# Substitutions in a minibinder against a DUF86 domain-containing protein

The target came from a DUF86 domain-containing protein of Candidatus Marsarchaeota group 2: MSEEEFWSCYSEIEEAAHSSFEEFASSDKLLDKALEGIRGCLRVTEGEAKRLAERMGLDVNGNIIELSWVLAKARVISPKLLDDLEDVYAISQKGADRLTVYSALIRSMEVIEALWSSVRSQLNEPTHR

The starting design was a minibinder of 63 residues: RRRRRRLLARRIRSLSEIPEESLAEFRAQSSEAEKKLAFKFLRKAAGGGSPEVERLYVRISAP

Folding the sequences together gives this model.
Amino acid sequence: MSEEEFWSCYSEIEEAAHSSFEEFASSDKLLDKALEGIRGCLRVTEGEAKRLAERMGLDVNGNIIELSWVLAKARVISPKLLDDLEDVYAISQKGADRLTVYSALIRSMEVIEALWSSVRSQLNEPTHR
Amino acid sequence: RRRRRRLLARRIRSLSEIPEESLAEFRAQSSEAEKKLAFKFLRKAAGGGSPEVERLYVRISAP
Repeated sequence: MSEEEFWSCYSEIEEAAHSSFEEFASSDKLLDKALEGIRGCLRVTEGEAKRLAERMGLDVNGNIIELSWVLAKARVISPKLLDDLEDVYAISQKGADRLTVYSALIRSMEVIEALWSSVRSQLNEPTHR
Repeated sequence: RRRRRRLLARRIRSLSEIPEESLAEFRAQSSEAEKKLAFKFLRKAAGGGSPEVERLYVRISAP
């Protein structure tokens, strides 16, 4: 089940977020933990978003950003998340300097959790009707 | 969420307490776009209107 994997990755972000900036800036381990946590959350959420889009008869060809657009048009998620999600995704793929990653951790957790919760809520709805 | 609000407050405090020497190093290594992105995230997490976040932005953006 993907839920356990999601929260494990989310926990990695949260653990990095408990550090001070000086601890974070001086530790490659904390930076890697934060980035791996973000990547993991997005990977697991992408898989669930594809399952949901497929069930709804929507386009499933795309990364989490393209899927999130599809789902926002279908009113599964708030389009207010998309701007920040694009930034979070870019950080996860290309990295960023340590100040930016550290500054982004709390909002990244908010955006990732909101996206995951919306997708999971819809997947748990009955499918008849 | 209450837990994330505590983390946010700690985050802003930790950034506000960076010694100027350490801050100068990061200021020189970060692009303007990176600094703007960092503070976009902090403002979003704070819900906007945080004087502490804005004072920190002025300090980090100083030449």

The site was mostly helical. The target offered nonpolar surface around Ala17, Phe21, Leu99, Tyr102 and Ile106, along with acidic groups at Glu14, Glu110 and Glu113 and at Asp83, Asp84 and Asp87. The binder's arginine-rich first helix ran from target Glu113 past Ile106 to Phe21, which the following loop and second helix also touched. Its third helix lay across target Thr100, Ala104 and Arg107 and reached the aspartates.

Every structure and binding outcome here was computed, and none was measured. Each variant was built from, and compared with, the best design so far, which we will call the reference.

Variant 1. We began with R1S, at the binder's amino terminus, and predicted affinity rose. Arg1 had only grazed target Glu113, and serine made no lasting contact, while binder Pro19 came to rest against target Glu22. Thinning a crowded run of positive charges may have helped, though the contacts gave no clear reason. Ser1 was carried forward.

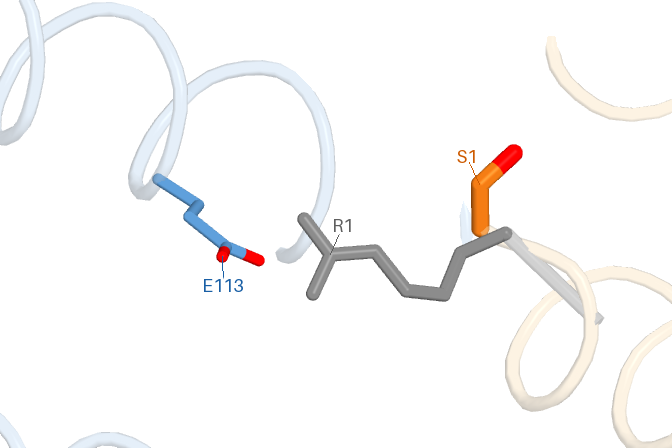
R1S is shown near target Glu113, with the old side chain in gray, the new one in orange and the target in blue. Dashes in these pictures mark polar contacts in a single prediction; the text goes by what most predictions agree on, which may be fewer bonds.

Variant 2. R4Q, in the first helix, made the binder stickier in the prediction. Arg4 had hydrogen-bonded to target Tyr10, lain against Met109 and Glu110, and formed a salt bridge with Glu113. Glutamine merely brushed that patch, and the binder's Pro19 contact disappeared, so the contacts did not explain the gain. This became the reference.

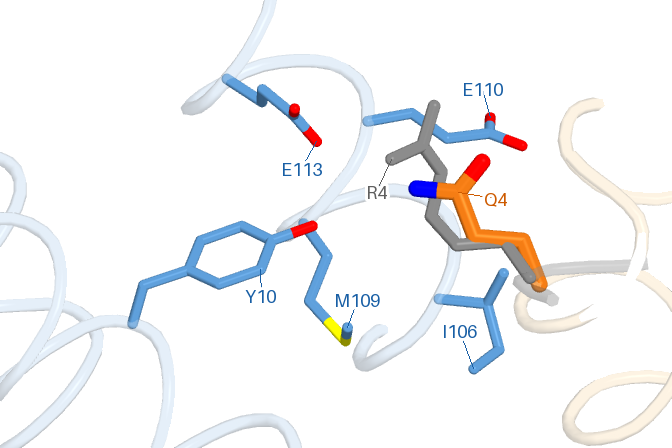
R4Q is shown with target Tyr10, Ile106, Met109, Glu110 and Glu113.

Variant 3. With S14N in the first helix and A38M and K44D in the third, the binder was a far weaker predicted hit. Asn14 added a hydrogen bond to target Tyr102, and Met38 reached target Ser103. But where Lys44 had formed a salt bridge with target Asp84, aspartate now set acid against acid. That repulsion was a plausible cause, although no substitution was tested alone. All were dropped.

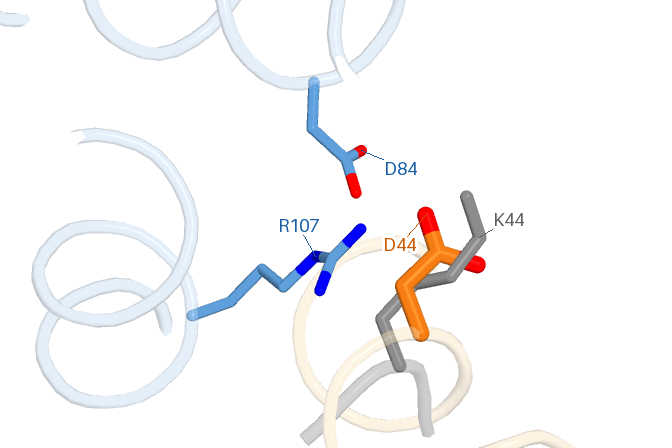
K44D is shown with target Asp84 and Arg107.

Variant 4. Next came R11W, in the first helix, and its computed consequence for binding was a gain. Arg11 had hydrogen-bonded to target Tyr102 and the backbone of Ala17. Tryptophan gave up those bonds and settled against target Tyr102, Ser103 and Ile106, suggesting that this patch preferred a nonpolar partner to a charged one. Trp11 was kept, even though binder Leu15 and Phe26 lost touch with target Phe21.

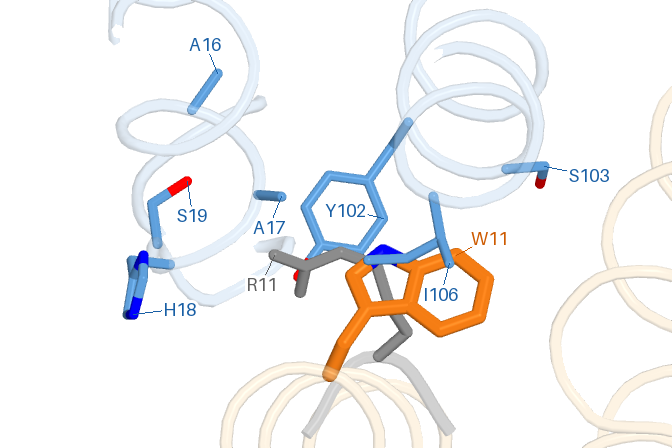
R11W is shown with target Ala17, Tyr102, Ser103 and Ile106.

Variant 5. Against that reference, the Q4R reversal lost on predicted affinity. Where glutamine had hardly touched the target, arginine recovered its hydrogen bond to Tyr10 and its salt bridge with Glu113. Once again, richer contacts at this position did not mean a better design, and Gln4 stayed.

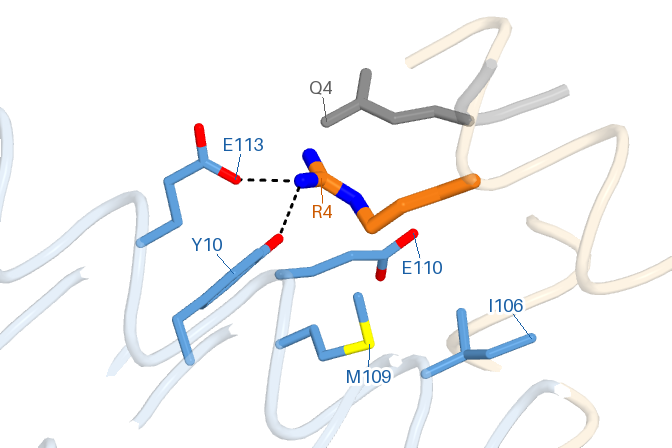
Q4R is shown with target Tyr10, Ile106, Glu110 and Glu113.

Variant 6. A45L modified the third helix, and modelled affinity fell sharply. Ala45 had sat against target Ile106, and leucine touched both Ile106 and Arg107. A bigger nonpolar group can help where there is a cavity to fill, but here the helices probably lay too close to accommodate it. Alanine was retained.

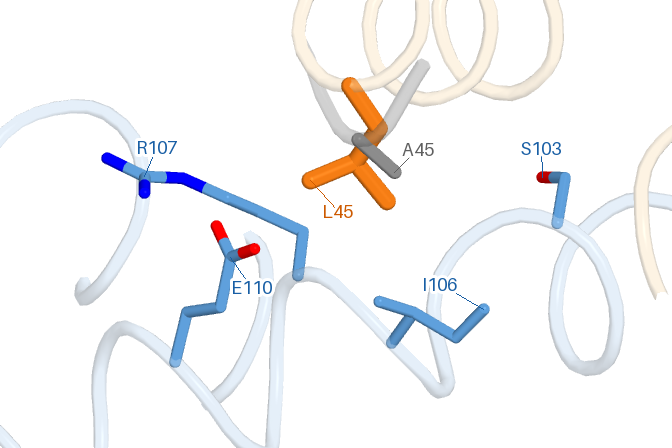
A45L is shown with target Ser103, Ile106, Arg107 and Glu110.

Variant 7. F26Y, in the second helix, was predicted to leave the binder far less sticky. Phe26 had rested on target Asp97 and Leu99, whereas tyrosine lay against target Phe21 and Ala25. The only chemical addition was a hydroxyl, which may have been costly to bury without a hydrogen-bonding partner. The reference stood.

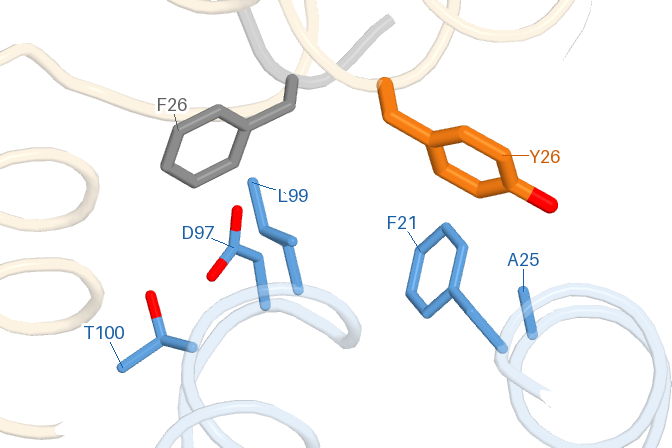
F26Y is shown with target Phe21, Ala25, Asp97 and Leu99.

Variant 8. The binder with S14H in the first helix, P19N in the following loop and F41T in the third helix was a much weaker hit by prediction. His14 touched target Ser19 and Ser20, and Asn19 hydrogen-bonded to target Glu22. Phe41 had spanned target Asp87, Val88, Ile91, Ala104 and Arg107, of which threonine kept only Ala104, adding a hydrogen bond to the Ser103 backbone. Losing that broad aromatic contact probably hurt, though its effect was not isolated. Nothing was kept.

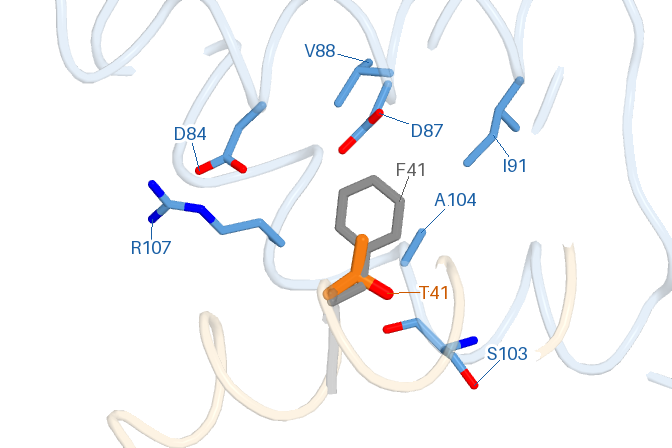
F41T is shown with target Asp87, Val88, Ile91, Ser103, Ala104 and Arg107.

Variant 9. For K40L, in the third helix, the computed result was a loss of binding. Lys40 had formed salt bridges with target Asp83, Asp84 and Asp87, and leucine found no stable partner. Such an acidic cluster would be expected to favor a positive side chain. Lys40 remained.

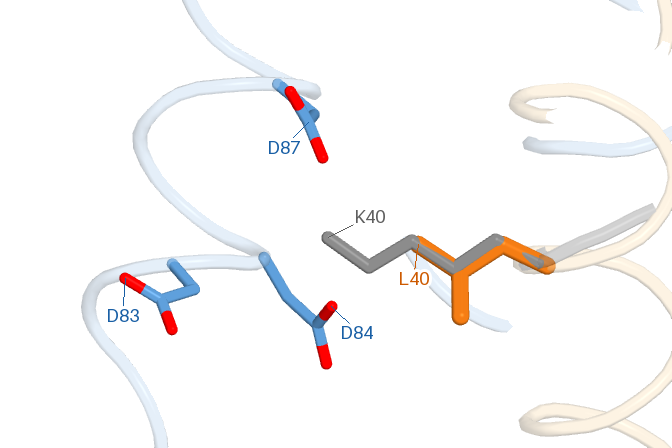
K40L is shown with target Asp83, Asp84 and Asp87.

Variant 10. Set against the reference, E34N, also in the third helix, roughly tied on predicted affinity. Glu34 had sat near the like charge of target Asp97, while neutral asparagine just skimmed target Asp97 and Thr100. The apparent repulsion seemed to cost little, and the reference was unchanged.

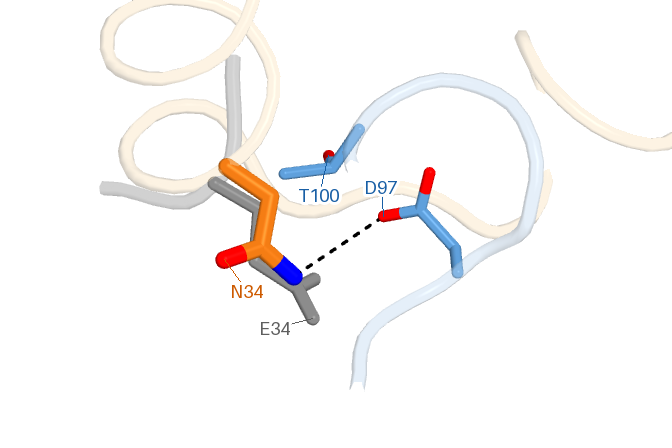
E34N is shown with target Asp97 and Thr100.

Variant 11. One turn along that helix came A38Y, and predicted affinity dropped steeply. Ala38 had been tucked against target Thr100. The tyrosine variant could not be placed on the target with confidence, so there were no new contacts to interpret. A lack of room for the ring was a reasonable guess, and Ala38 stayed.

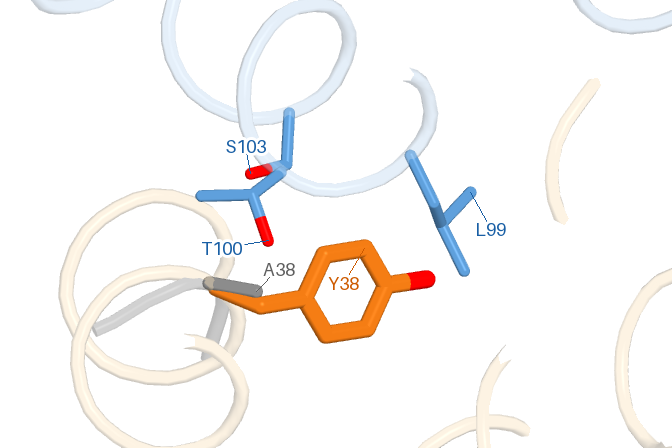
A38Y is shown with target Leu99, Thr100 and Ser103.

Variant 12. I18R, in the loop after the first helix, rendered the modelled binder much less sticky. Ile18 had leaned on target Phe21, and arginine kept that contact while adding a salt bridge with target Glu22. Perhaps the charge pair could not make up for taking a compact, nonpolar partner away from the ring. The substitution was discarded.

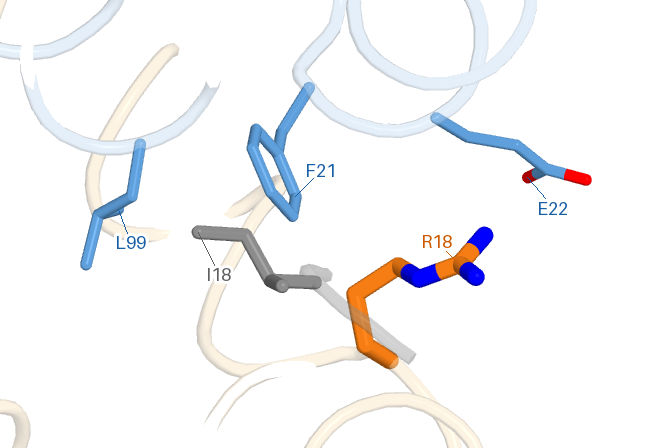
I18R is shown with target Phe21, Glu22 and Leu99.

Variant 13. With W11I, back in the first helix, the binder was a far stronger predicted hit. Isoleucine held on to target Tyr102 and Ile106 but let go of Ser103. Among other shifts, binder Arg3 settled against target Glu14, binder Leu8 met target Ile106, and binder Ser14 hydrogen-bonded to the backbone of target Phe21. A smaller nonpolar side chain may have let the whole helix seat better. This became the reference.

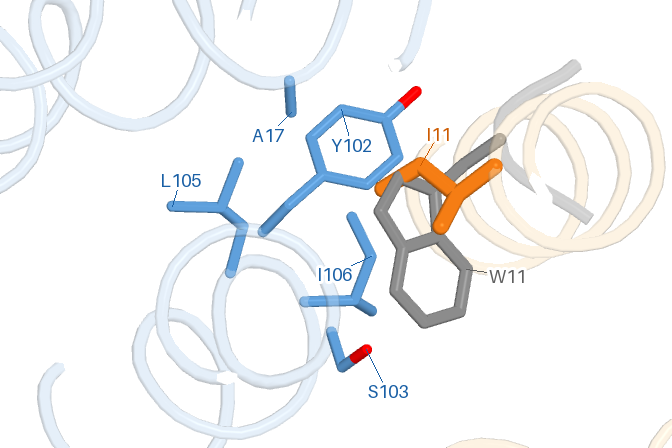
W11I is shown with target Ala17, Tyr102, Ser103, Leu105 and Ile106.

Variant 14. A45L was tried on this new background, and the consequence was a large loss in computed binding. Alanine had touched target Ile106 and Arg107, but leucine held no consistent contact at all. Both leucine results fitted the idea of a space too tight for it, and Ala45 stayed.

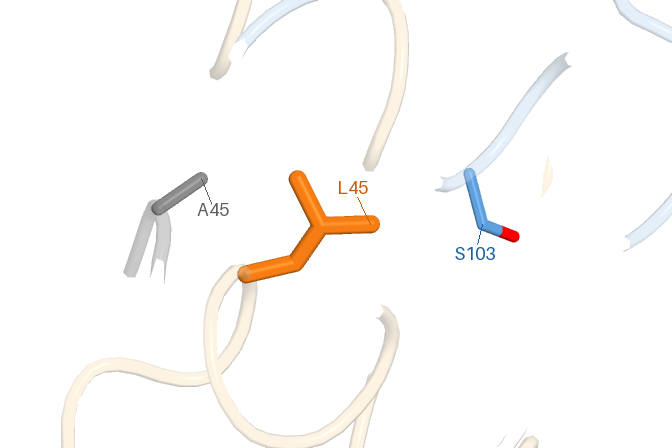
A45L is shown near target Ser103, with the old binder laid onto the new pose.

Variant 15. Against the Ile11 reference, Q4R came out about even on predicted affinity. Gln4 now hydrogen-bonded to target Tyr10 and Glu113. Arginine kept the Tyr10 bond, made a salt bridge with Glu113 and lay along target Ile106, Met109 and Glu110. The same substitution had lost alongside Trp11, so its effect apparently depended on the rest of the helix. The reference held.

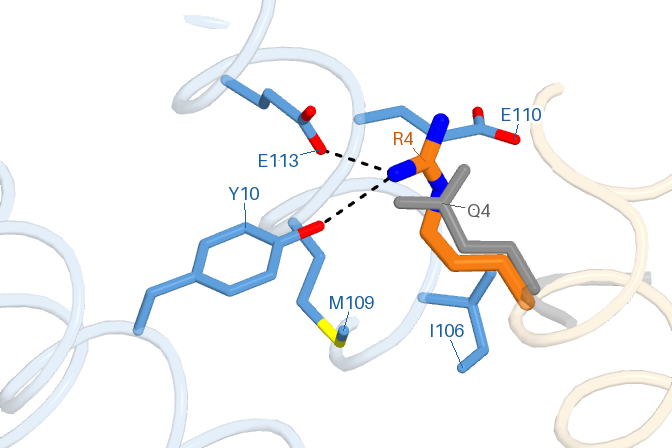
Q4R is shown with target Tyr10, Ile106, Met109, Glu110 and Glu113.

Variant 16. The binder was then modified through Q4R, E34A and S61T together, and expected affinity held about steady. Arg4 made the same contacts as in the previous variant. Ala34 removed the charge near target Asp97 and kept the backbone hydrogen bond to target Thr100. Position 61, in the fourth helix, had no persistent target contact before or after. The combination was not adopted.

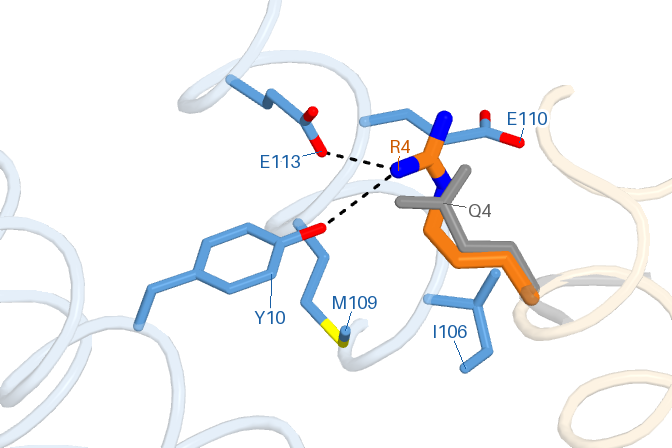
Q4R is shown among target Tyr10, Ile106, Met109, Glu110 and Glu113.

Variant 17. Q4R, joined by F26I in the second helix and S30V in the next loop, made the binder stickier by prediction. Arg4 again engaged the patch around target Tyr10 and Glu113. Ile26 rested on target Phe21, as Phe26 had in this reference, and Val30 traded serine's hydrogen bond to target Asp97 for a light touch on Asp97 and Leu99. Since Q4R alone had tied, the gain probably involved F26I, S30V or both. All three were carried forward.

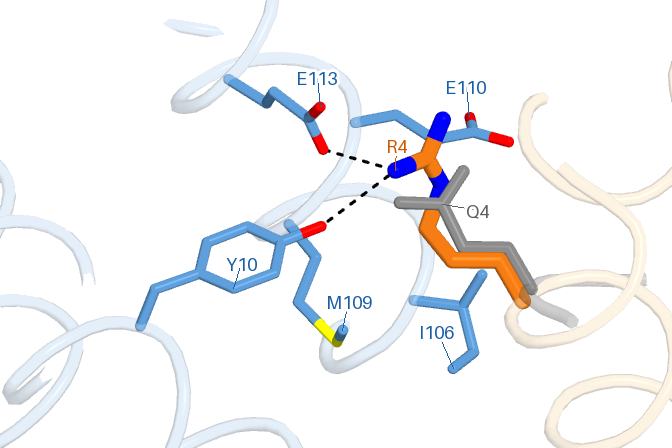
Q4R is shown beside target Tyr10, Ile106, Met109, Glu110 and Glu113.

Variant 18. The binder with R10Q, in the first helix, was a predicted hit comparable to the reference. Arg10 had lain against target His18 and hydrogen-bonded to its backbone, while glutamine made no lasting contact. Those interactions apparently contributed little, but with no gain, Arg10 stayed.

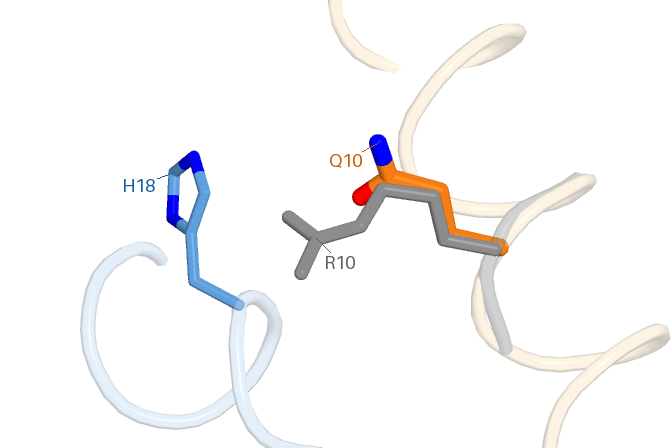
R10Q is shown with target His18.

The best design overall was variant 17, which differed from the start by R1S, R11I, F26I and S30V. It was predicted to bind far better than the starting design, and its interface was modelled with confidence.

Its sequence was: SRRRRRLLARIIRSLSEIPEESLAEIRAQVSEAEKKLAFKFLRKAAGGGSPEVERLYVRISAP

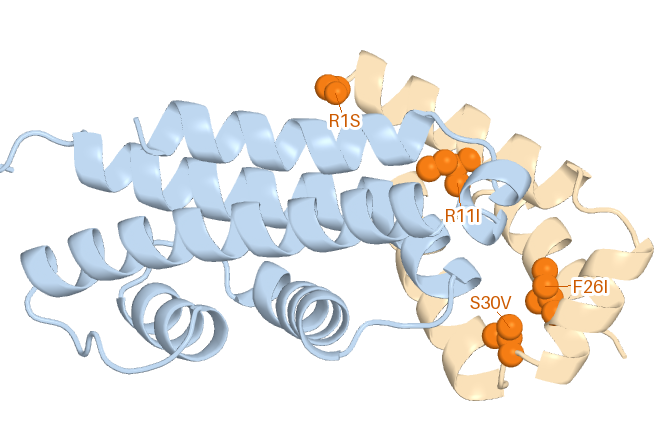
The whole final complex is shown with the target in pale blue, the binder in pale orange and the side chains that differ from the start as orange spheres.

So what did this target want from a binder? Along the first helix, the predictions favored a compact nonpolar side chain at position 11, facing target Tyr102 and Ile106: isoleucine beat tryptophan, which beat arginine. Binder Leu7, Leu8 and Leu15 extended that surface, though they were never varied. Around target Phe21, the favored design had nonpolar residues at binder positions 18 and 26, and the predictions went strongly against arginine at the former and tyrosine at the latter.

Along the third helix, the predictions favored small alanines at positions 38 and 45, where added bulk fared badly, and lysine at 40, facing the target's aspartates. They also pointed to keeping the binder's aromatic Phe41 and positive Lys44, although that evidence came only from combined substitutions.

Elsewhere on the binder, serine was preferred to arginine at position 1, positions 10 and 34 tolerated the changes tried, and the choice at position 4 depended on its background. An extra salt bridge was no guarantee of a gain. On the whole, the predictions favored nonpolar side chains sized to fit, with positive charge kept opposite the target's aspartate cluster.